The nanobody covered a largely acidic surface of an Imm33 domain-containing immunity protein from an Eubacteriaceae bacterium, spanning several strands, their neighbouring loops and a short helix. All structures were models, so every effect on binding described here is a prediction, not a measurement.

Target sequence: MNSTPHPEFGKCLTTKNVQEKKGRIKWCVREEGTRNVDNGWRFFSEFDTEEYLAESSNWSVVDFDSIVEIDPMLLSLMWMPYGTEITIEYGDEEVSYIDDHTGAPLIDPLGGKPMLIKRIHD

Starting nanobody, the initial lead: QVQLVESGGGLVQAGGSLRLSCAASRSIFRNRTIGWYRQAPGKQRELVADITSSGRANYADSVKGRFTIARDNAKNTAYLQMNSLKPEDTAVYYCNAYRKFASTINLWGQGTQVTVSS

Numbering is sequential along each chain and follows no antibody scheme. Residues belong to the nanobody unless marked as the target's. Each variant was made from, and compared with, the current lead.

## R26V + F101L

Arg26 in CDR1 formed a salt bridge with target Glu89, while Phe101 in CDR3 lay against the target helix at Glu50, Leu53 and Ala54. Replacing both was predicted to be deleterious. No reliable pose emerged, and either the lost charge or the lost ring could have been responsible.

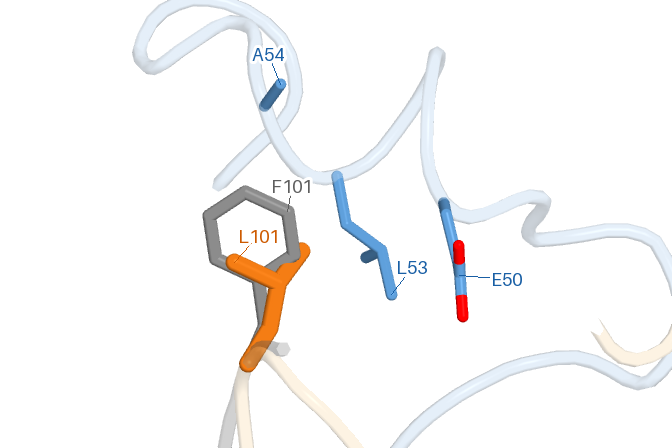
F101L beside target Glu50, Leu53 and Ala54, with the old side chain gray, the new one orange and target residues blue. Dashes in these pictures mark polar contacts in a single prediction; the text follows the consensus of the predictions, so the two can differ.

## F101P + I105V

Phe101 was changed together with CDR3 Ile105, which rested on target Glu85, Asp100 and His101. The predicted effect was deleterious, and the binding position became uncertain. Proline may have constrained the loop while removing its aromatic contact, though it was not tested alone.

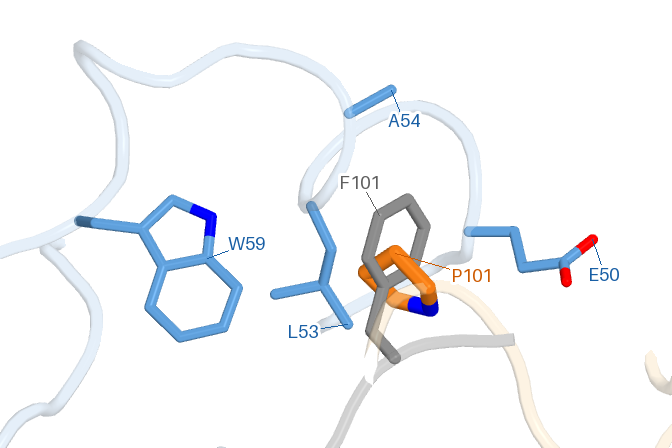
F101P, overlaid on the earlier pose, near target Glu50, Leu53, Ala54 and Trp59.

## R56F + F101L + S103G

Besides Phe101, this variant replaced CDR2 Arg56, salt-bridged to target Glu51, and CDR3 Ser103, hydrogen-bonded to target Glu85. It was predicted to be deleterious and could not be placed reliably. Polar and nonpolar contacts were altered together, obscuring the cause.

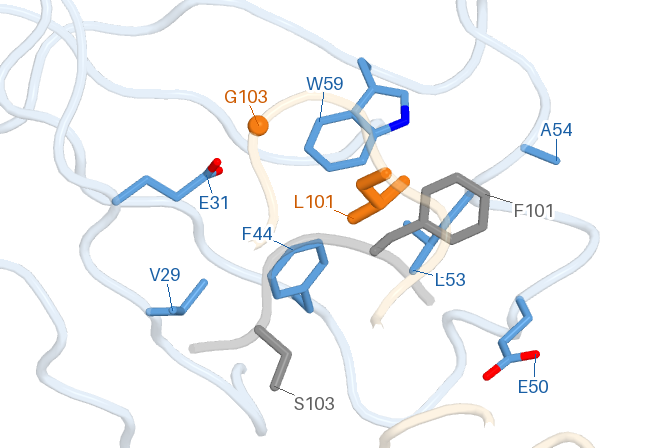
F101L and S103G with target residues including Phe44, Leu53 and Trp59.

## R99G + I105G

Arg99 in CDR3 leaned on target Trp27 and paired with target Glu85, which Ile105 also touched. The double glycine substitution was predicted to be deleterious. No dependable pose remained, plausibly because removing both side chains sacrificed packing and loosened the loop.

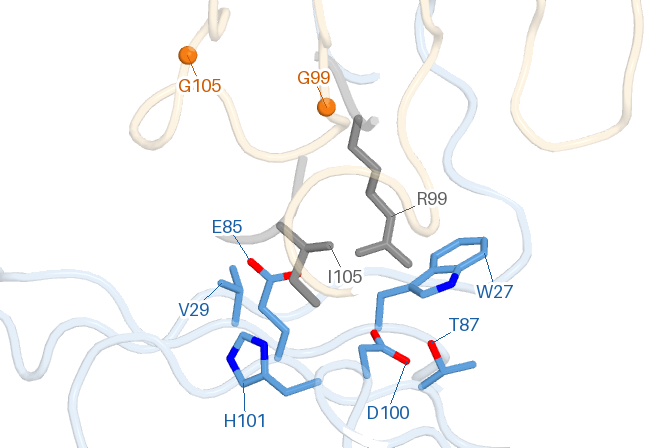
R99G and I105G near target Trp27, Glu85, Asp100 and His101.

## N31F

Asn31 in CDR1 only grazed target Lys26. Phenylalanine here was predicted to be deleterious, leaving the complex poorly defined. The ring may have needed more room than the site offered.

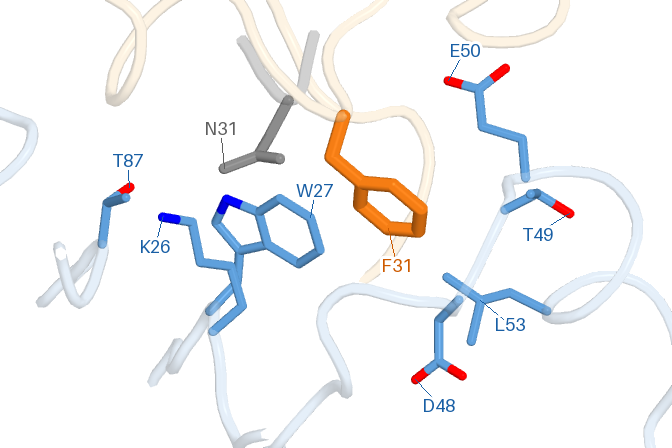
N31F among target residues including Lys26, Trp27 and Asp48.

## R26V + R32S

Both CDR1 arginines formed salt bridges, Arg26 with target Glu89 and Arg32 with target Glu85 and Asp100. Their joint replacement was predicted to be deleterious. The model gave no trustworthy pose, perhaps reflecting lost attraction to the acidic surface.

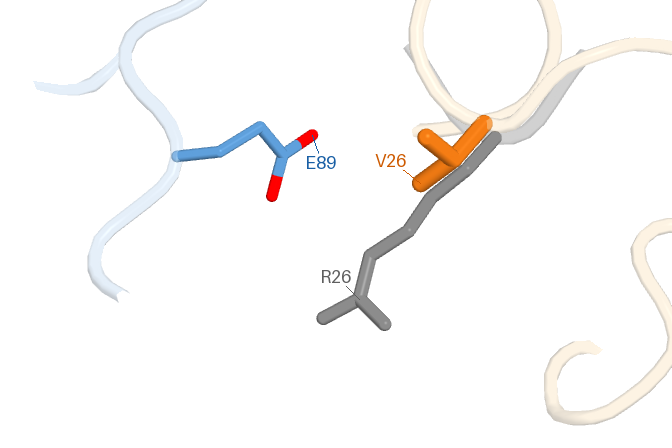
R26V, overlaid on the earlier pose, beside target Glu89.

## R56K + F101Y

Arg56 paired with target Glu51, and Phe101 covered the target helix. This conservative pair was predicted to be beneficial and became the current lead. Lys56 scarcely reached target Glu51, whereas Tyr101 contacted target Leu53, Ala54 and now Trp59. Extended aromatic packing was a plausible explanation, although the two mutations were not separated.

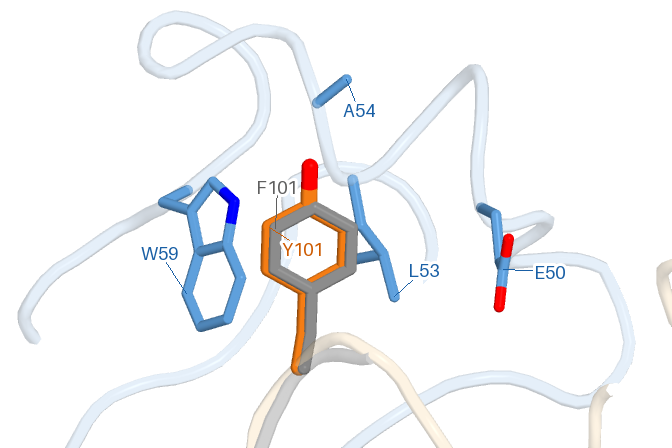
F101Y with target Glu50, Leu53, Ala54 and Trp59.

## K100L + A102Q + I105T

In CDR3, Lys100 brushed target Glu50, Ala102 sat against target Arg42 and Phe44, and Ile105 lay over target Glu85, Asp100 and His101. The combination was predicted to be strongly deleterious, with no credible pose. Glutamine may have crowded the alanine's site, or threonine may have been too polar.

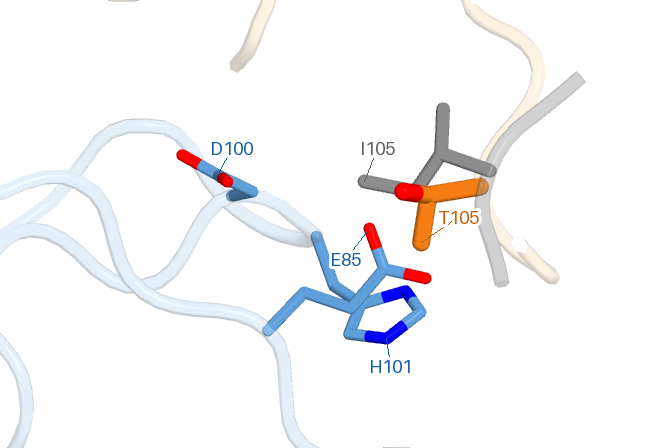
I105T beside target Glu85, Asp100 and His101.

## R26F + R30S + I105V

Arg26 lay against target Glu89 in a salt bridge, CDR1 Arg30 had no lasting contact, and Ile105 packed over target Glu85, Asp100 and His101. Together the mutations were predicted to be beneficial, and all entered the current lead.

Phe26 settled on target Thr87, Ile98 and Gly103, and Ser30 touched target Lys26. Neighbouring Ser27 left target Thr87 and hydrogen-bonded to target Lys26 and Glu89. Val105 kept the isoleucine's contacts, including a backbone hydrogen bond to target Glu85, although Val2 and Thr104 lost touch with target His101. New CDR1 contacts apparently outweighed the losses. The tolerance of valine also pointed to proline as the problem in F101P + I105V.

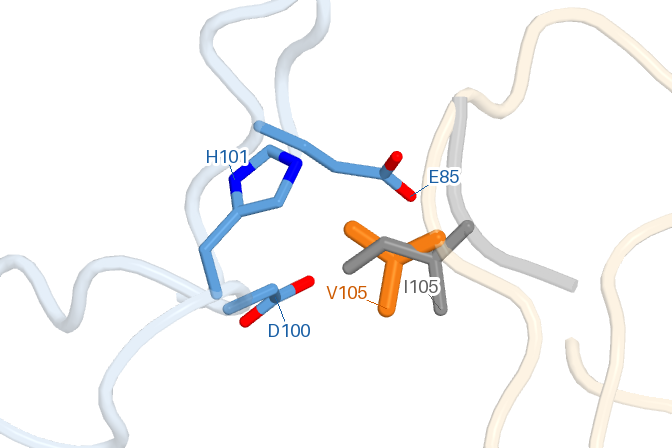
I105V beside target Glu85, Asp100 and His101.

## S54T + S103I

Ser54 in CDR2 touched target Thr49 and hydrogen-bonded to target Glu51, while Ser103 bonded to target Glu85. The prediction for this pair was deleterious. The nanobody adopted a different pose, with Thr54 disengaged and Ile103 against target Trp27 and Phe44. That packing seemingly did not repay the lost hydrogen bonds.

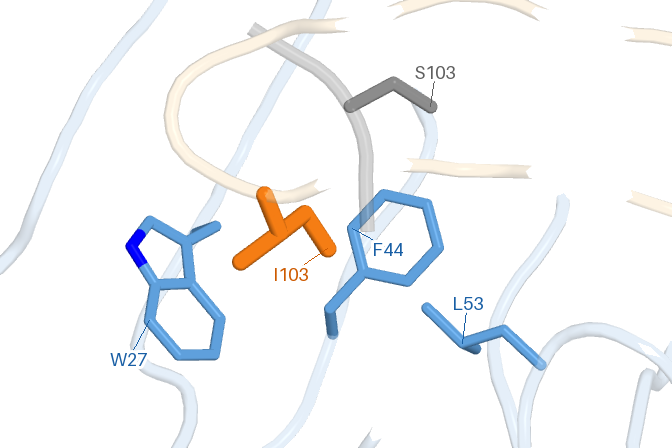
S103I near target Trp27, Phe44 and Leu53, with the old binder overlaid on the new pose.

## S103Y

Here Ser103, hydrogen-bonded to target Glu85, was changed alone. Tyrosine was predicted to be strongly deleterious, and no convincing pose was found. Its hydroxyl sits much farther from the backbone. Together with the glycine and isoleucine variants, this suggested a need for a short polar side chain.

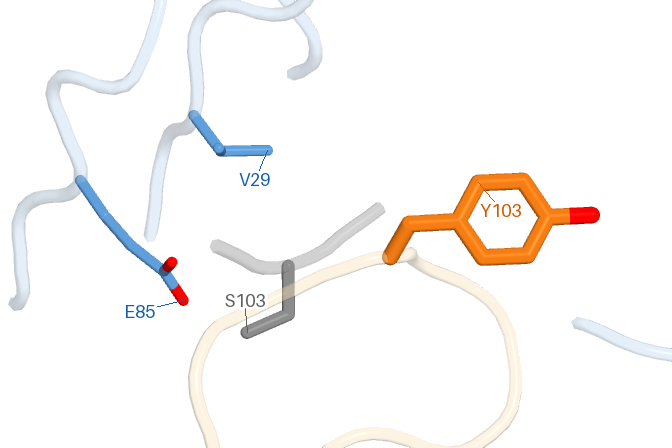
S103Y, overlaid on the earlier pose, near target Val29 and Glu85.

## N31G

In the current lead, Asn31 touched target Trp27 and hydrogen-bonded to the backbone of target Ser45 and Asp48. Removing its side chain was predicted to be beneficial, and the mutation was kept. Gly31 only skimmed target Trp27, Asp48 and Glu50, so contacts did not explain the gain. Relief of crowding or backbone strain would fit both this result and N31F.

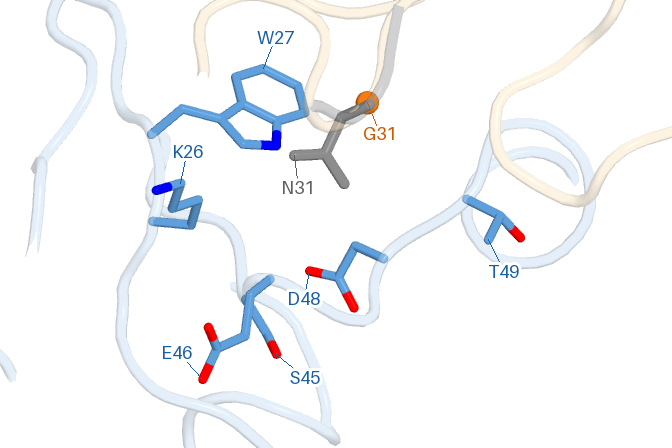
N31G among target residues including Trp27, Ser45 and Asp48.

## F26L

Phe26 rested on target Thr87, Ile98 and Gly103. Leucine was predicted to be strongly deleterious, leaving the docking unresolved. Hydrophobicity alone seemed insufficient: like valine earlier, leucine lacked both the broad ring of phenylalanine and the charge of the original arginine.

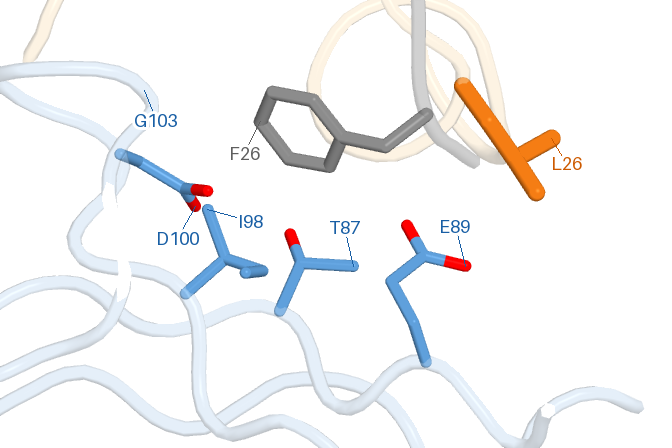
F26L with target residues including Thr87, Ile98 and Gly103.

## S30R + G31L

Ser30 touched target Lys26, and Gly31 lay lightly against target Trp27, Asp48 and Glu50. Enlarging both was predicted to be strongly deleterious and yielded no reliable complex. Arginine may have repelled the target lysine, and leucine may have crowded position 31.

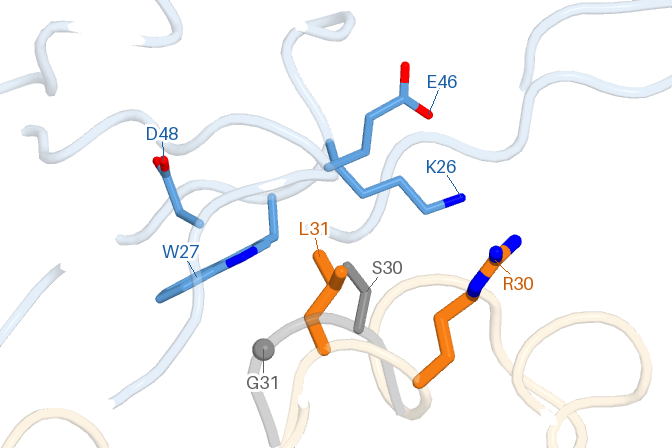
S30R and G31L, overlaid on the earlier pose, near target Lys26, Trp27, Glu46 and Asp48.

## S54G + K100S

Ser54 contacted target Thr49 and Glu51, while Lys100 now had no stable partner. This variant, predicted to be beneficial, became the current lead. Gly54 hydrogen-bonded to target Glu51 through its backbone, Ser53 gained a bond to the backbone of target Glu50, and Ser100 brushed that same glutamate. Glycine may have let CDR2 fit the helix more closely than serine or threonine did, but K100S could also have contributed.

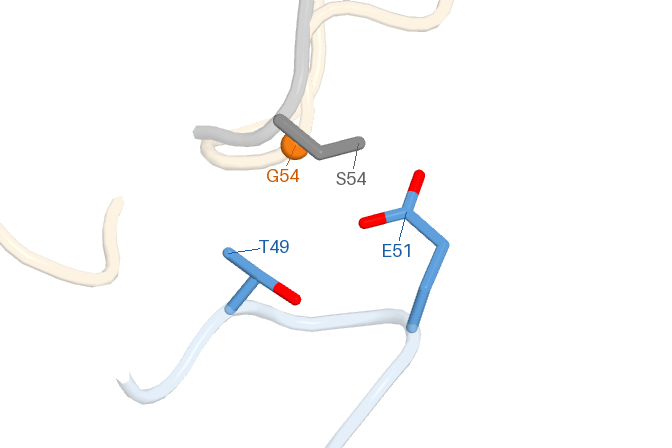
S54G beside target Thr49 and Glu51.

## T33N + T52S

Thr33 in CDR1 hydrogen-bonded to target Glu50 through both side chain and backbone, and Thr52 in CDR2 bonded to target Glu51. The change was predicted to be neutral and was not kept. Asn33 and Ser52 retained bonds to their glutamates. Ser100 gained one to target Glu50 while Ser53 lost bonds to it, suggesting a roughly even exchange.

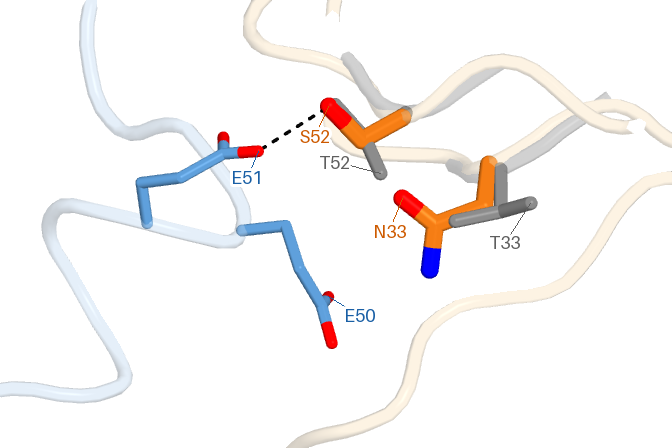
T33N and T52S with target Glu50 and Glu51.

## T52S + N106Q

Thr52 bonded to target Glu51, whereas CDR3 Asn106 made no persistent contact. This pair was predicted to be strongly deleterious. The pose shifted: Ser52 merely grazed target Glu50, Gln106 remained unengaged, and Phe26 left target Thr87 and Ile98. Ala102 gained contacts with target Val29 and Glu31, apparently without compensating. Because T52S had been tolerated alongside T33N, an indirect effect of N106Q was possible, but the cause remained unclear.

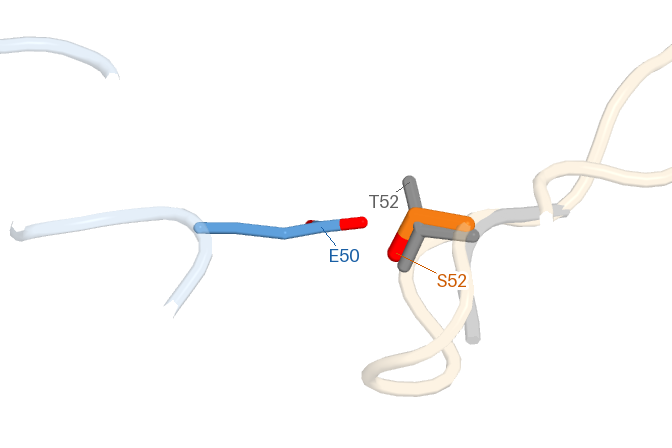
T52S near target Glu50, with the old binder overlaid on the new pose.

## What the target favors

The best design carried R26F + R30S + N31G + S54G + R56K + K100S + F101Y + I105V. It had a confidently modelled interface and was predicted to be a large improvement on the start.

Final nanobody: QVQLVESGGGLVQAGGSLRLSCAASFSIFSGRTIGWYRQAPGKQRELVADITSGGKANYADSVKGRFTIARDNAKNTAYLQMNSLKPEDTAVYYCNAYRSYASTVNLWGQGTQVTVSS

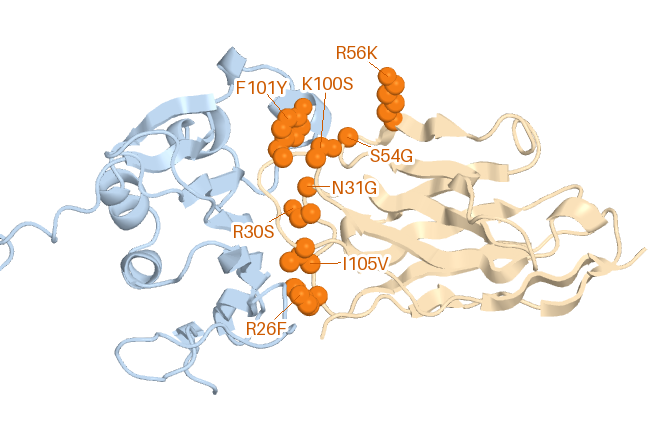
The final complex, with the target pale blue, the nanobody pale orange and side chains differing from the start as orange spheres.

The predictions favor aromatic rings at two nanobody positions: phenylalanine at 26, over target Thr87, Ile98 and Gly103, and tyrosine at 101, against the target helix and Trp59. Between them, Arg32 and Arg99 pair with target Glu85 and Asp100, although neither arginine was tested alone. Target Glu85 also takes hydrogen bonds from Ser103, Thr104 and the backbone of Val105. Target Glu50 and Glu51 suit the short polar side chains of Thr33, Thr52 and Ser53 and the backbone of Gly54.

Elsewhere the models favor small residues: serine at 30 and 100, glycine at 31, alanine at 102, and a compact hydrophobic side chain at 105. They argue against bulk at 31 or 103, aliphatic replacements for either ring, and removing the arginines that face target Glu85 and Asp100.